Side-chain replacements in a minibinder against an FeS cluster biogenesis protein

The target was an FeS cluster biogenesis domain-containing protein from Oomycota.

Its sequence: MLRSIACGLSRAARPARRHFSSDLNLPDIIITRDAVKQLNKLNATANPKQYLRVAVEGGGCSGFQYVLTLEHGTREEDDQAFEKDGAEVVVDATSMEFLKGSTVDFVQELIRSSFSVINNPNAVSGCGCGTSFELKE

The starting minibinder, 70 residues long: NLIKIIRYLIMSGYKKYFKEFRKKFKEKYGDDNKEKFLKYAEKLYDAAKKGDKEEFKKEVKKVIDEIEND

Predicted starting complex, target first:
């Protein structure tokens, strides 16, 4: 049956529902096609299947940093999960307040490739570290 | 306000202690009693602002003990 993740907790399943303002929006994490492709690629050989945990932690040059970790089976009861095309991103309830509206991407550079967080509306514009950011007041 | 407190605790490196506090509070009181939750959260905030990590840990433990013994 369709109860693989305790669907009664929280679900971002909505059939083409749209609203005009942010005060009516569900908290969303956007997952890019590149991030989906990379997660599905990694999971093609993974056992058990992994999800990407995205968290906000203290530290870094601007006071806050993103921490992105591949995990399996360590989910907490109040974690929020976001799914796109088989790929899953999990955000803890504390971090979610500071990640709403952000995009999870996979960036390929000449030397390395990594998952990243971009377009975070809660971050002060102009923070350029890539892994560190300053939160708005 | 609660968001300001959470932001400060995360920035100060105390996120895991706040998560433990919230978990224990929810186990005892559920999602009800937001005023009591805020009062405890303010105690953690005040302790965090003093800048002594060991004193903050003591305050977290004290708050959790009060929750569990209520």
């Amino acid at each position: 049956m369709l109860r693989s993740i305790a669907c009664g907790l929280s679900r971002a399943a909505r059939p083409a529902r749209r609203h005009f303002s942010s005060d009516l929006n569900l908290p969303d994490i956007i997952i890019t096609r590149d991030a989906v492709k990379q997660l599905n690629k990694l999971n093609a050989t993974a056992n058990p299947k992994q999800y990407l945990r995205v968290a906000v932690e203290g530290g870094g040059c601007s006071g806050f940093q993103y921490v992105l970790t591949l995990e399996h089976g360590t989910r907490e009861e109040d974690d929020q999960a976001f799914e796109k095309d088989g790929a899953e991103v999990v955000v803890d309830a504390t971090s979610m307040e500071f990640l709403k509206g952000s995009t999870v991407d996979f960036v390929q550079e000449l030397i390395r490739s990594s998952f990243s967080v971009i377009n975070n509306p809660n971050a002060v514009s102009g923070c350029g570290c890539g892994t560190s950011f300053e939160l708005k007041e | 306000n609660l968001i300001k407190i959470i932001r400060y605790l995360i920035m100060s490196g105390y996120k895991k202690y706040f998560k433990e506090f919230r978990k224990k509070f929810k186990e005892k009181y559920g999602d009800d009693n937001k005023e009591k939750f805020l009062k405890y959260a303010e105690k953690l905030y005040d302790a965090a602002k003093k800048g002594d990590k060991e004193e903050f840990k003591k305050e977290v433990k004290k708050v959790i003990d009060e929750i569990e013994n209520d």

All structures and effects here came from comparing computed models of the complex, and none was measured.

The first step was Arg7Ala, in the binder's first helix. The arginine lay against the target's Phe64, Phe98, Leu135 and Glu137 and hydrogen-bonded to the backbone of Leu135 and Lys136. The replacement was predicted to be neutral, so the starting design remained the current lead. Alanine touched only Phe98, which suggested that the arginine's longer reach added little overall.

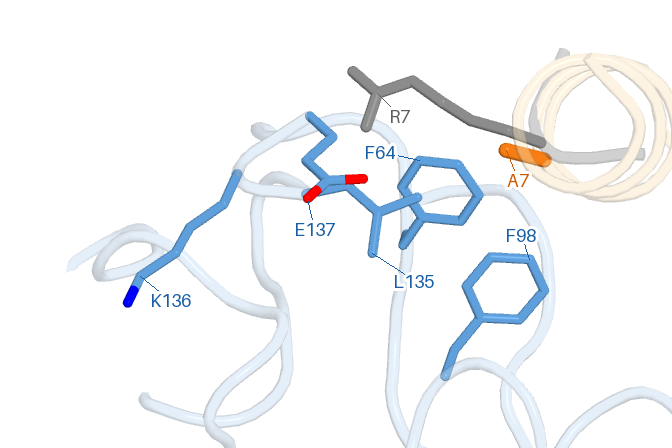
Arg7Ala, with the old side chain in gray, the new one in orange, and target residues Phe64, Phe98, Leu135, Lys136 and Glu137 in blue. Dashes in these pictures mark polar contacts in a single prediction; some don't hold up in repeat predictions, and the text doesn't count them.

Next, Arg7Ala was combined with Ile3Met, Ile10Tyr and Met11Tyr along the same helix. Ile3 touched the target's Phe98, and Met11 its Phe64. Ile10 nestled among target residues Val56, Glu57, Phe64, Thr94 and Phe98, with a backbone hydrogen bond to Gly58. The calculation strongly disfavored this set and could not place the binder reliably. Tyrosine may have been too bulky for position 10, though its effect was not isolated.

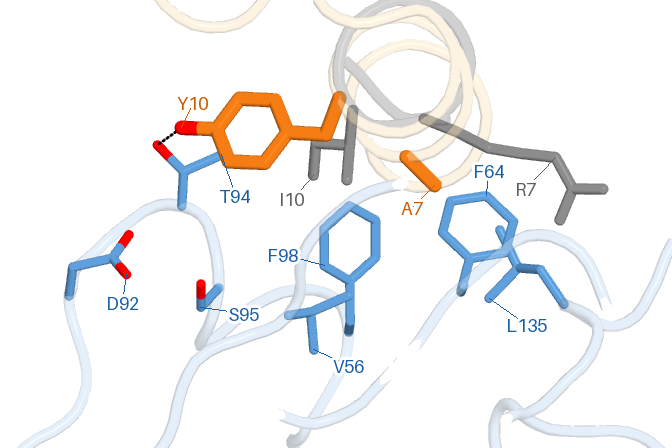
Ile10Tyr and Arg7Ala, with target residues including Val56, Phe64, Thr94 and Phe98.

The third step joined Arg7Met to Lys15Arg, Lys19Met and Arg22Glu in the second helix. Lys15 formed salt bridges with the target's Glu57 and Asp92 and hydrogen bonds with Ser95 and the Val56 backbone. Lys19 paired with target Glu76, while Arg22 grazed target Asp78, Ala93 and Thr94. The result was a large predicted loss, with no dependable binding geometry. Removing positive charge opposite such an acidic surface was a plausible cause.

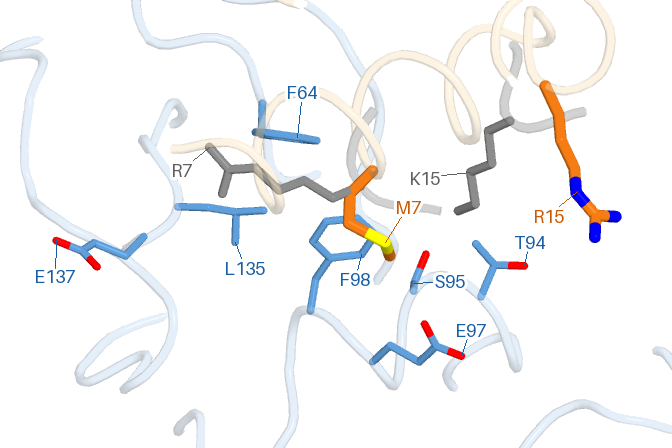
Arg7Met and Lys15Arg, with target residues including Phe64, Thr94, Ser95 and Phe98.

Then came Ile6Met, Ile10Leu, Arg22Met and Lys26Arg. Both isoleucines rested on the target's Phe98, Arg22 made only glancing contact, and Lys26, farther along the second helix, had no regular partner. Together they were predicted to diminish binding sharply. The binder's position became uncertain, so contacts could not show whether reshaped hydrophobic side chains or the lost charge mattered more.

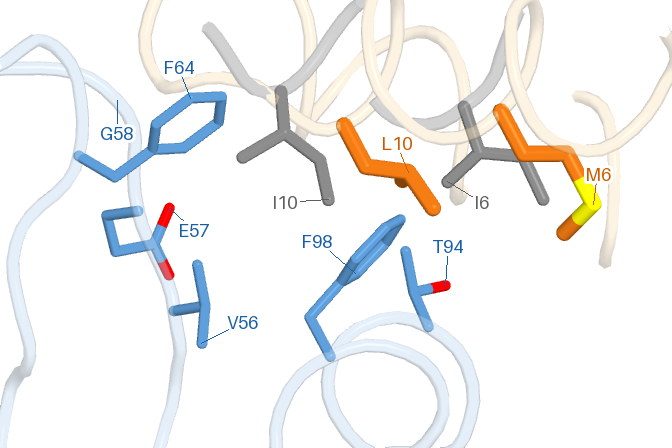
Ile10Leu and Ile6Met laid onto the earlier design's pose, with target residues including Val56, Phe64 and Phe98.

The fifth step paired Arg7Gln, at the arginine that reached the target's tail, with Phe18Leu, at a second-helix ring that only brushed target Thr94. This was computed to be unfavorable. Gln7 touched target Phe98 and Leu135, and Leu18 still brushed Thr94. Elsewhere, binder Ile3 left Phe98, and Arg22 gained a salt bridge to target Glu97. Since alanine had been tolerated at position 7, suspicion fell on position 18.

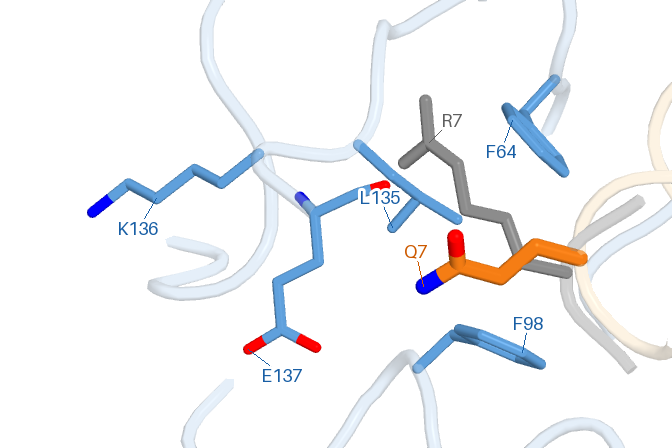
Arg7Gln, with target residues Phe64, Phe98, Leu135, Lys136 and Glu137.

Asn1Ser and Lys4Arg, near the binder's amino terminus, were tried with Phe18Leu and Arg22Met. The first two positions had no lasting target contact, and the others only skimmed the area around target Thr94. The combination was predicted to be highly deleterious, and no trustworthy arrangement emerged. Residues with little direct contact could apparently still matter.

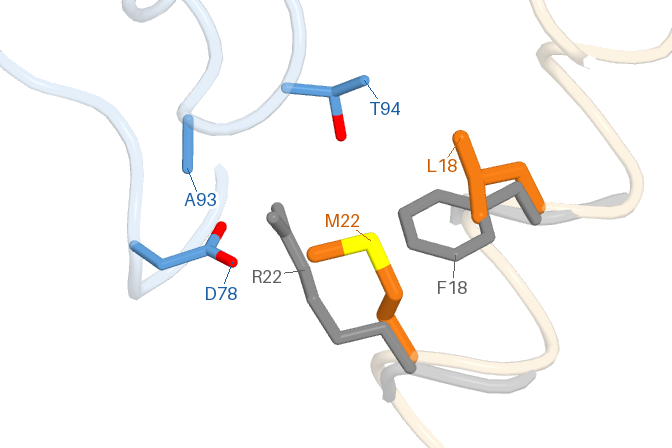
Arg22Met and Phe18Leu laid onto the earlier design's pose, with target residues Asp78, Ala93 and Thr94.

The seventh step made Ile6Val, Ile10Val, Lys15Arg and Phe18Leu, changing two isoleucines on target Phe98, the lysine between target Glu57 and Asp92, and the ring near Thr94. A large predicted loss followed, and the docking was unresolved. Three smaller side chains may have loosened the packing, but the arginine could also have contributed.

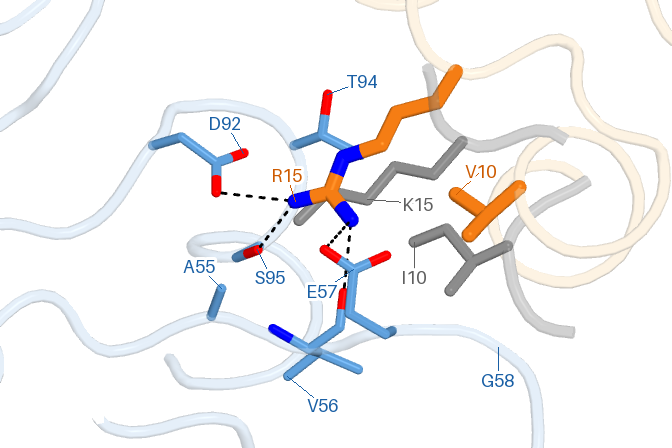
Lys15Arg and Ile10Val, with target residues including Val56, Glu57, Asp92 and Ser95.

Ala41Leu changed a third-helix residue that had no consistent contact with the target. It was disfavored by the calculation, which no longer settled on a placement. Interface contacts did not explain this, although a larger side chain might have disturbed the packing of the binder's own helices.

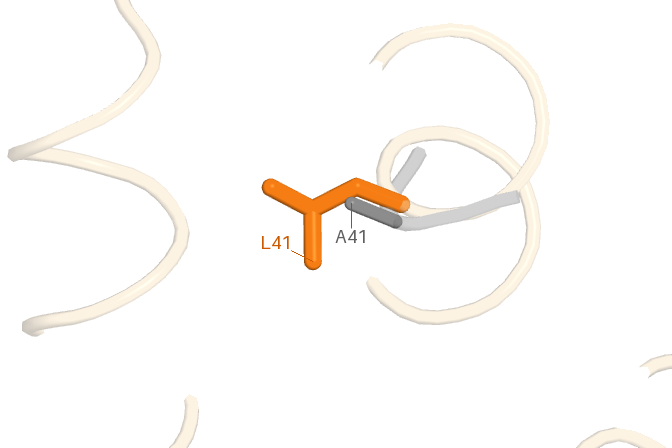
Ala41Leu, with no target residue near enough to be drawn.

Lys23Arg exchanged one positive side chain for another at a second-helix position without a stable target partner. Predicted binding was essentially unchanged, and the replacement was not kept. The arginine found no steady partner either, which probably explained the indifference.

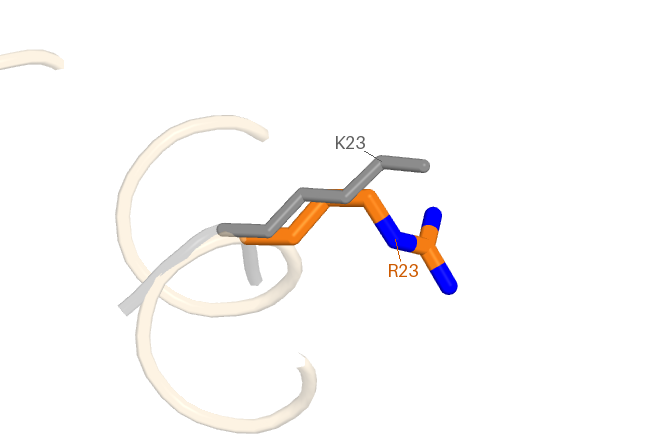
Lys23Arg, with no target residue near enough to be drawn.

The tenth step combined Met11Trp, at the methionine lying on target Phe64, with Arg22Met, at the arginine skirting target Asp78, Ala93 and Thr94. The pair was computed to be very unfavorable, leaving the starting design as the current lead. The model gave no reliable contacts to inspect, so the bulky indole and the missing charge both remained possible causes.

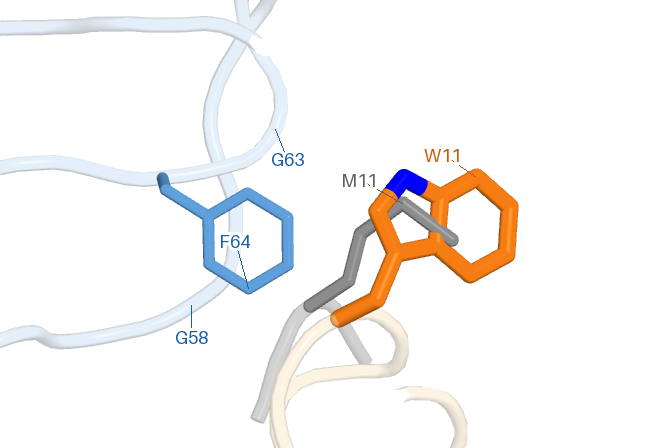
Met11Trp, with target residues Gly58, Gly63 and Phe64.

The next step brought together Ile6Thr, Arg7Ala, Met11Lys and Lys19Arg. The first three positions covered the target's Phe98 and Phe64, and Lys19 paired with its Glu76. This set was predicted to boost binding and became the current lead.

Thr6, Ala7 and Lys11 maintained contact with the aromatic patch. Arg19 now formed salt bridges with target Asp78, Asp79 and Asp92, despite approaching the target's positive Arg53. Binder Arg22 paired with target Glu97, while binder Glu27 came near the like-charged target Glu77. Arginine's broad guanidinium group suits a cluster of carboxylates, making position 19 a plausible contributor, but no replacement could be credited alone.

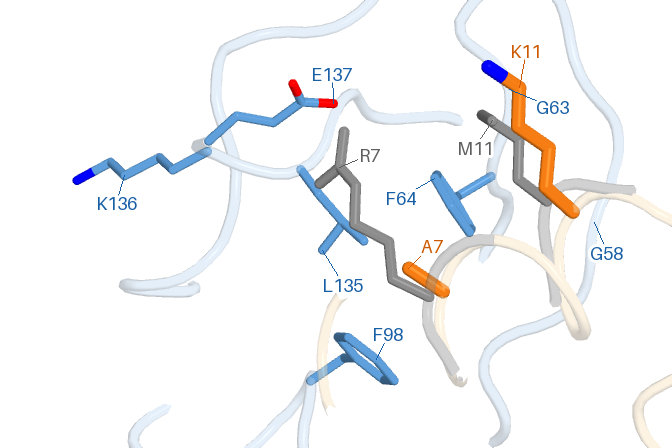
Arg7Ala and Met11Lys, with target residues including Gly63, Phe64, Phe98 and Leu135.

On that background came Ile3Leu, Ile10Val, Lys15Arg and Arg22Glu. The isoleucines touched target Phe98, Lys15 held its polar site, and Arg22 bonded to target Thr94 and Glu97. The outcome was a predicted loss. Leu3 reached target Glu97, Phe98 and Asn122, and Arg15 preserved the lysine's polar bonds. However, Val10 no longer touched target Val56 or Thr94, and Glu22 gave up the Glu97 salt bridge and sat near target Asp78. Poorer filling and charge repulsion were both reasonable explanations.

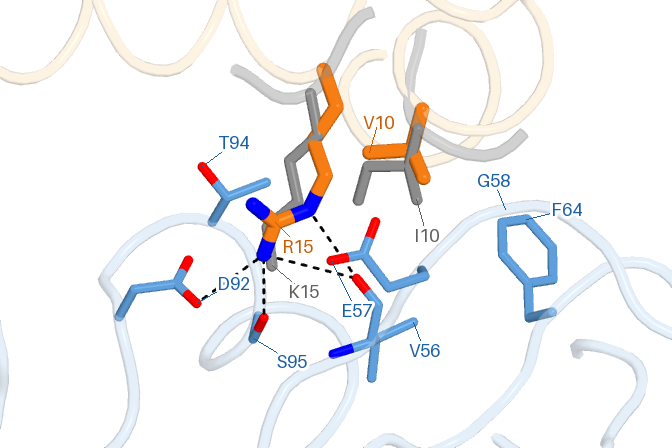
Lys15Arg and Ile10Val, with target residues including Val56, Glu57, Phe64, Asp92 and Thr94.

Phe18Met then changed only the ring that lightly touched target Thr94. It was predicted to be deleterious. Methionine made the same faint contact, but binder Arg19 lost its salt bridge to target Asp92. The phenylalanine may therefore have helped to position the second helix, an idea consistent with the earlier sets containing Phe18Leu.

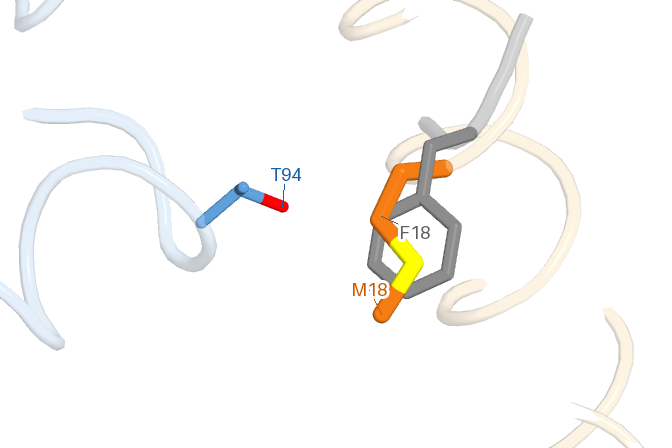
Phe18Met, with target residue Thr94.

The fourteenth step was Ile3Arg, at a first-helix residue resting on target Phe98. The calculation favored it, and it was carried forward. Arg3 retained that contact and added hydrogen bonds to target Asn122 and the Lys136 backbone. Binder Lys11 also reached target Gly63, while Arg22 lost its bridge to Glu97. Arginine probably suited this spot because its hydrocarbon stem could cover the ring while its tip reached polar groups beyond.

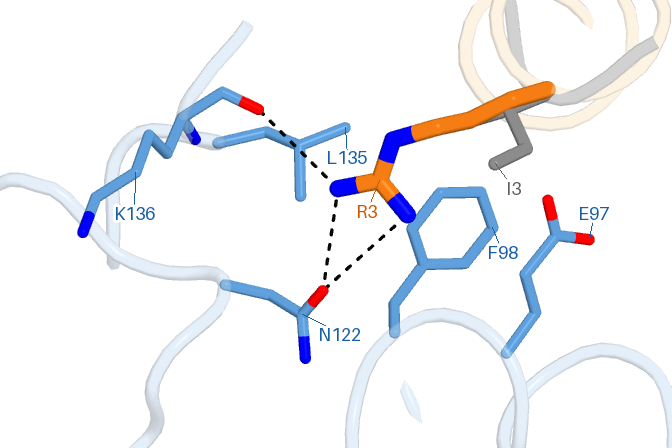
Ile3Arg, with target residues Glu97, Phe98, Asn122, Leu135 and Lys136.

Ala7Val and Phe18Ile followed, at the alanine on target Phe98 and the ring beside target Thr94. They were predicted to diminish binding greatly. Val7 added contact with target Leu135, Ile18 still grazed Thr94, and Arg22 regained Glu97. Yet Arg3 lost its bond to target Asn122, and Ile10 slipped off target Val56. The two beta-branched residues may have shifted how the helices sat.

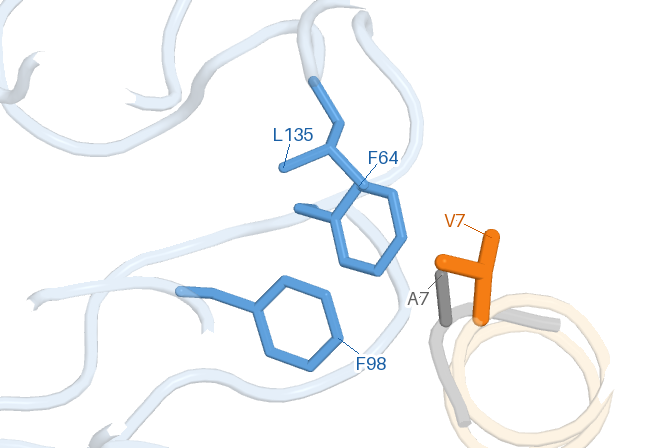
Ala7Val, with target residues Phe64, Phe98 and Leu135.

Arg3Leu replaced the arginine that touched target Phe98 and bonded to Asn122 and Lys136. This was computed to be unfavorable. Leucine lay against target Glu97 and Phe98 without those hydrogen bonds. Other contacts rearranged, with Ala7 gaining target Phe64, Ile10 losing target Val56 and Lys11 losing target Gly63. Arginine had now outperformed both isoleucine and leucine here, pointing to the value of its polar tip.

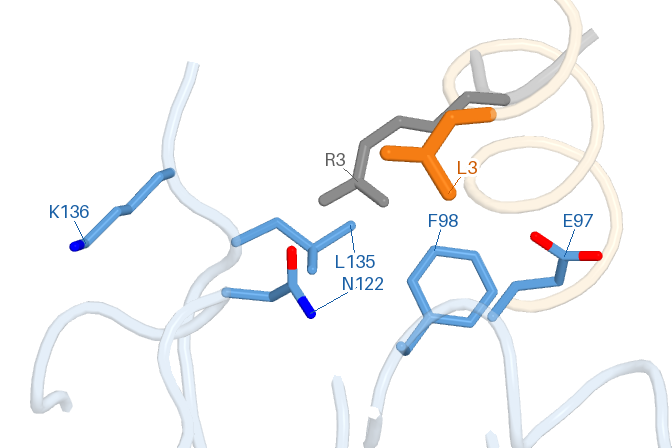
Arg3Leu, with target residues Glu97, Phe98, Asn122, Leu135 and Lys136.

Arg3Leu was also tried with Ile10Leu, Lys11Met and Lys23Arg. Arg3 and Ile10 shared target Phe98, Lys11 lay on target Gly63 and Phe64, and Lys23 just reached target Glu77. The predicted loss was large, and the binder's placement was doubtful. The drop exceeded that for Arg3Leu alone, perhaps because leucine fitted position 10 poorly.

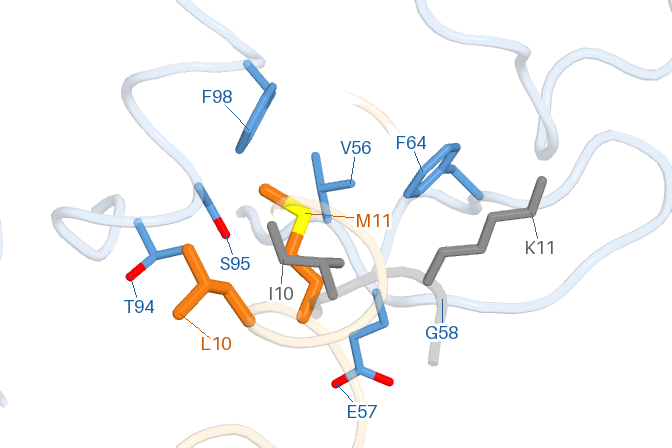
Ile10Leu and Lys11Met, with target residues including Val56, Glu57, Phe64 and Phe98.

Arg19His altered the second-helix residue that bridged to target Asp78 and Asp79 and leaned on Asp92. The calculation disfavored it. Histidine hydrogen-bonded to target Glu76 and Thr94, and binder Phe18 settled against Thr94, but the salt bridges were gone. A shorter, mostly uncharged side chain seemed a poorer match for the aspartate cluster.

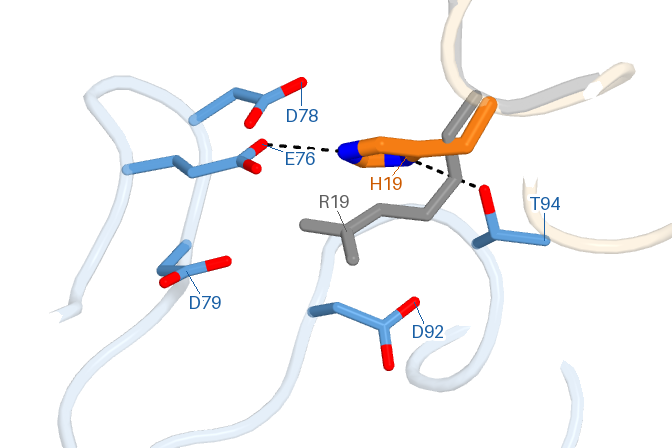
Arg19His, with target residues Glu76, Asp78, Asp79, Asp92 and Thr94.

The nineteenth step paired Glu27Arg with Ala47Glu. Glu27, in the second helix, sat near the target's similarly negative Glu77, while Ala47, in the third, had no persistent target contact. The pair was predicted to be beneficial and was kept. Arg27 formed a salt bridge with Glu77, and binder Lys23 now paired with target Glu76 and touched Asp78. Glu47 found no partner. Turning repulsion into attraction was the likely reason, although the replacements were not tested separately.

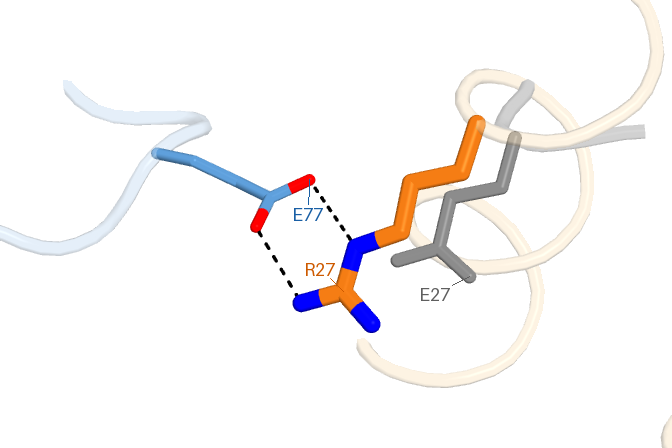
Glu27Arg, with target residue Glu77.

That design was the best overall, carrying Ile3Arg, Ile6Thr, Arg7Ala, Met11Lys, Lys19Arg, Glu27Arg and Ala47Glu. It showed a large predicted gain over the start, with a confidently modelled interface.

Its sequence: NLRKITAYLIKSGYKKYFREFRKKFKRKYGDDNKEKFLKYAEKLYDEAKKGDKEEFKKEVKKVIDEIEND

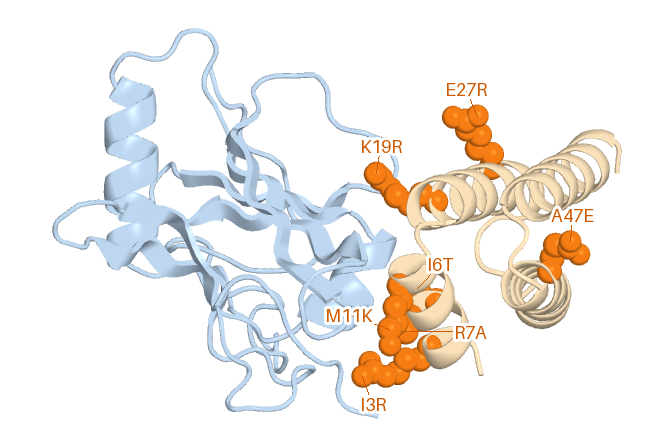
The final complex, with the target in pale blue, the binder in pale orange, and side chains that differ from the start as orange spheres.

What did this target want from a binder? Over its Phe64 and Phe98, the predictions favored a first helix centered on Ile10. Every set that put tyrosine, leucine or valine there fared worse, although none changed that position alone. Around it, modest side chains sufficed at binder positions 6 and 7, lysine was accommodated at 11, and position 3 preferred arginine, which offered both packing and hydrogen bonds.

Along the target's acidic surface, the predictions favored a positively charged second helix. Binder Lys15 sat between target Glu57 and Asp92, Arg19 faced the aspartate cluster, and Arg22, Lys23 and Arg27 met target Glu97, Glu76 and Glu77, respectively. The calculations argued against removing or reversing positive charge on this face, against enlarging binder Ala41 to leucine, and against exchanging binder Phe18 for a nonaromatic side chain, even though those last two residues had little or no contact with the target.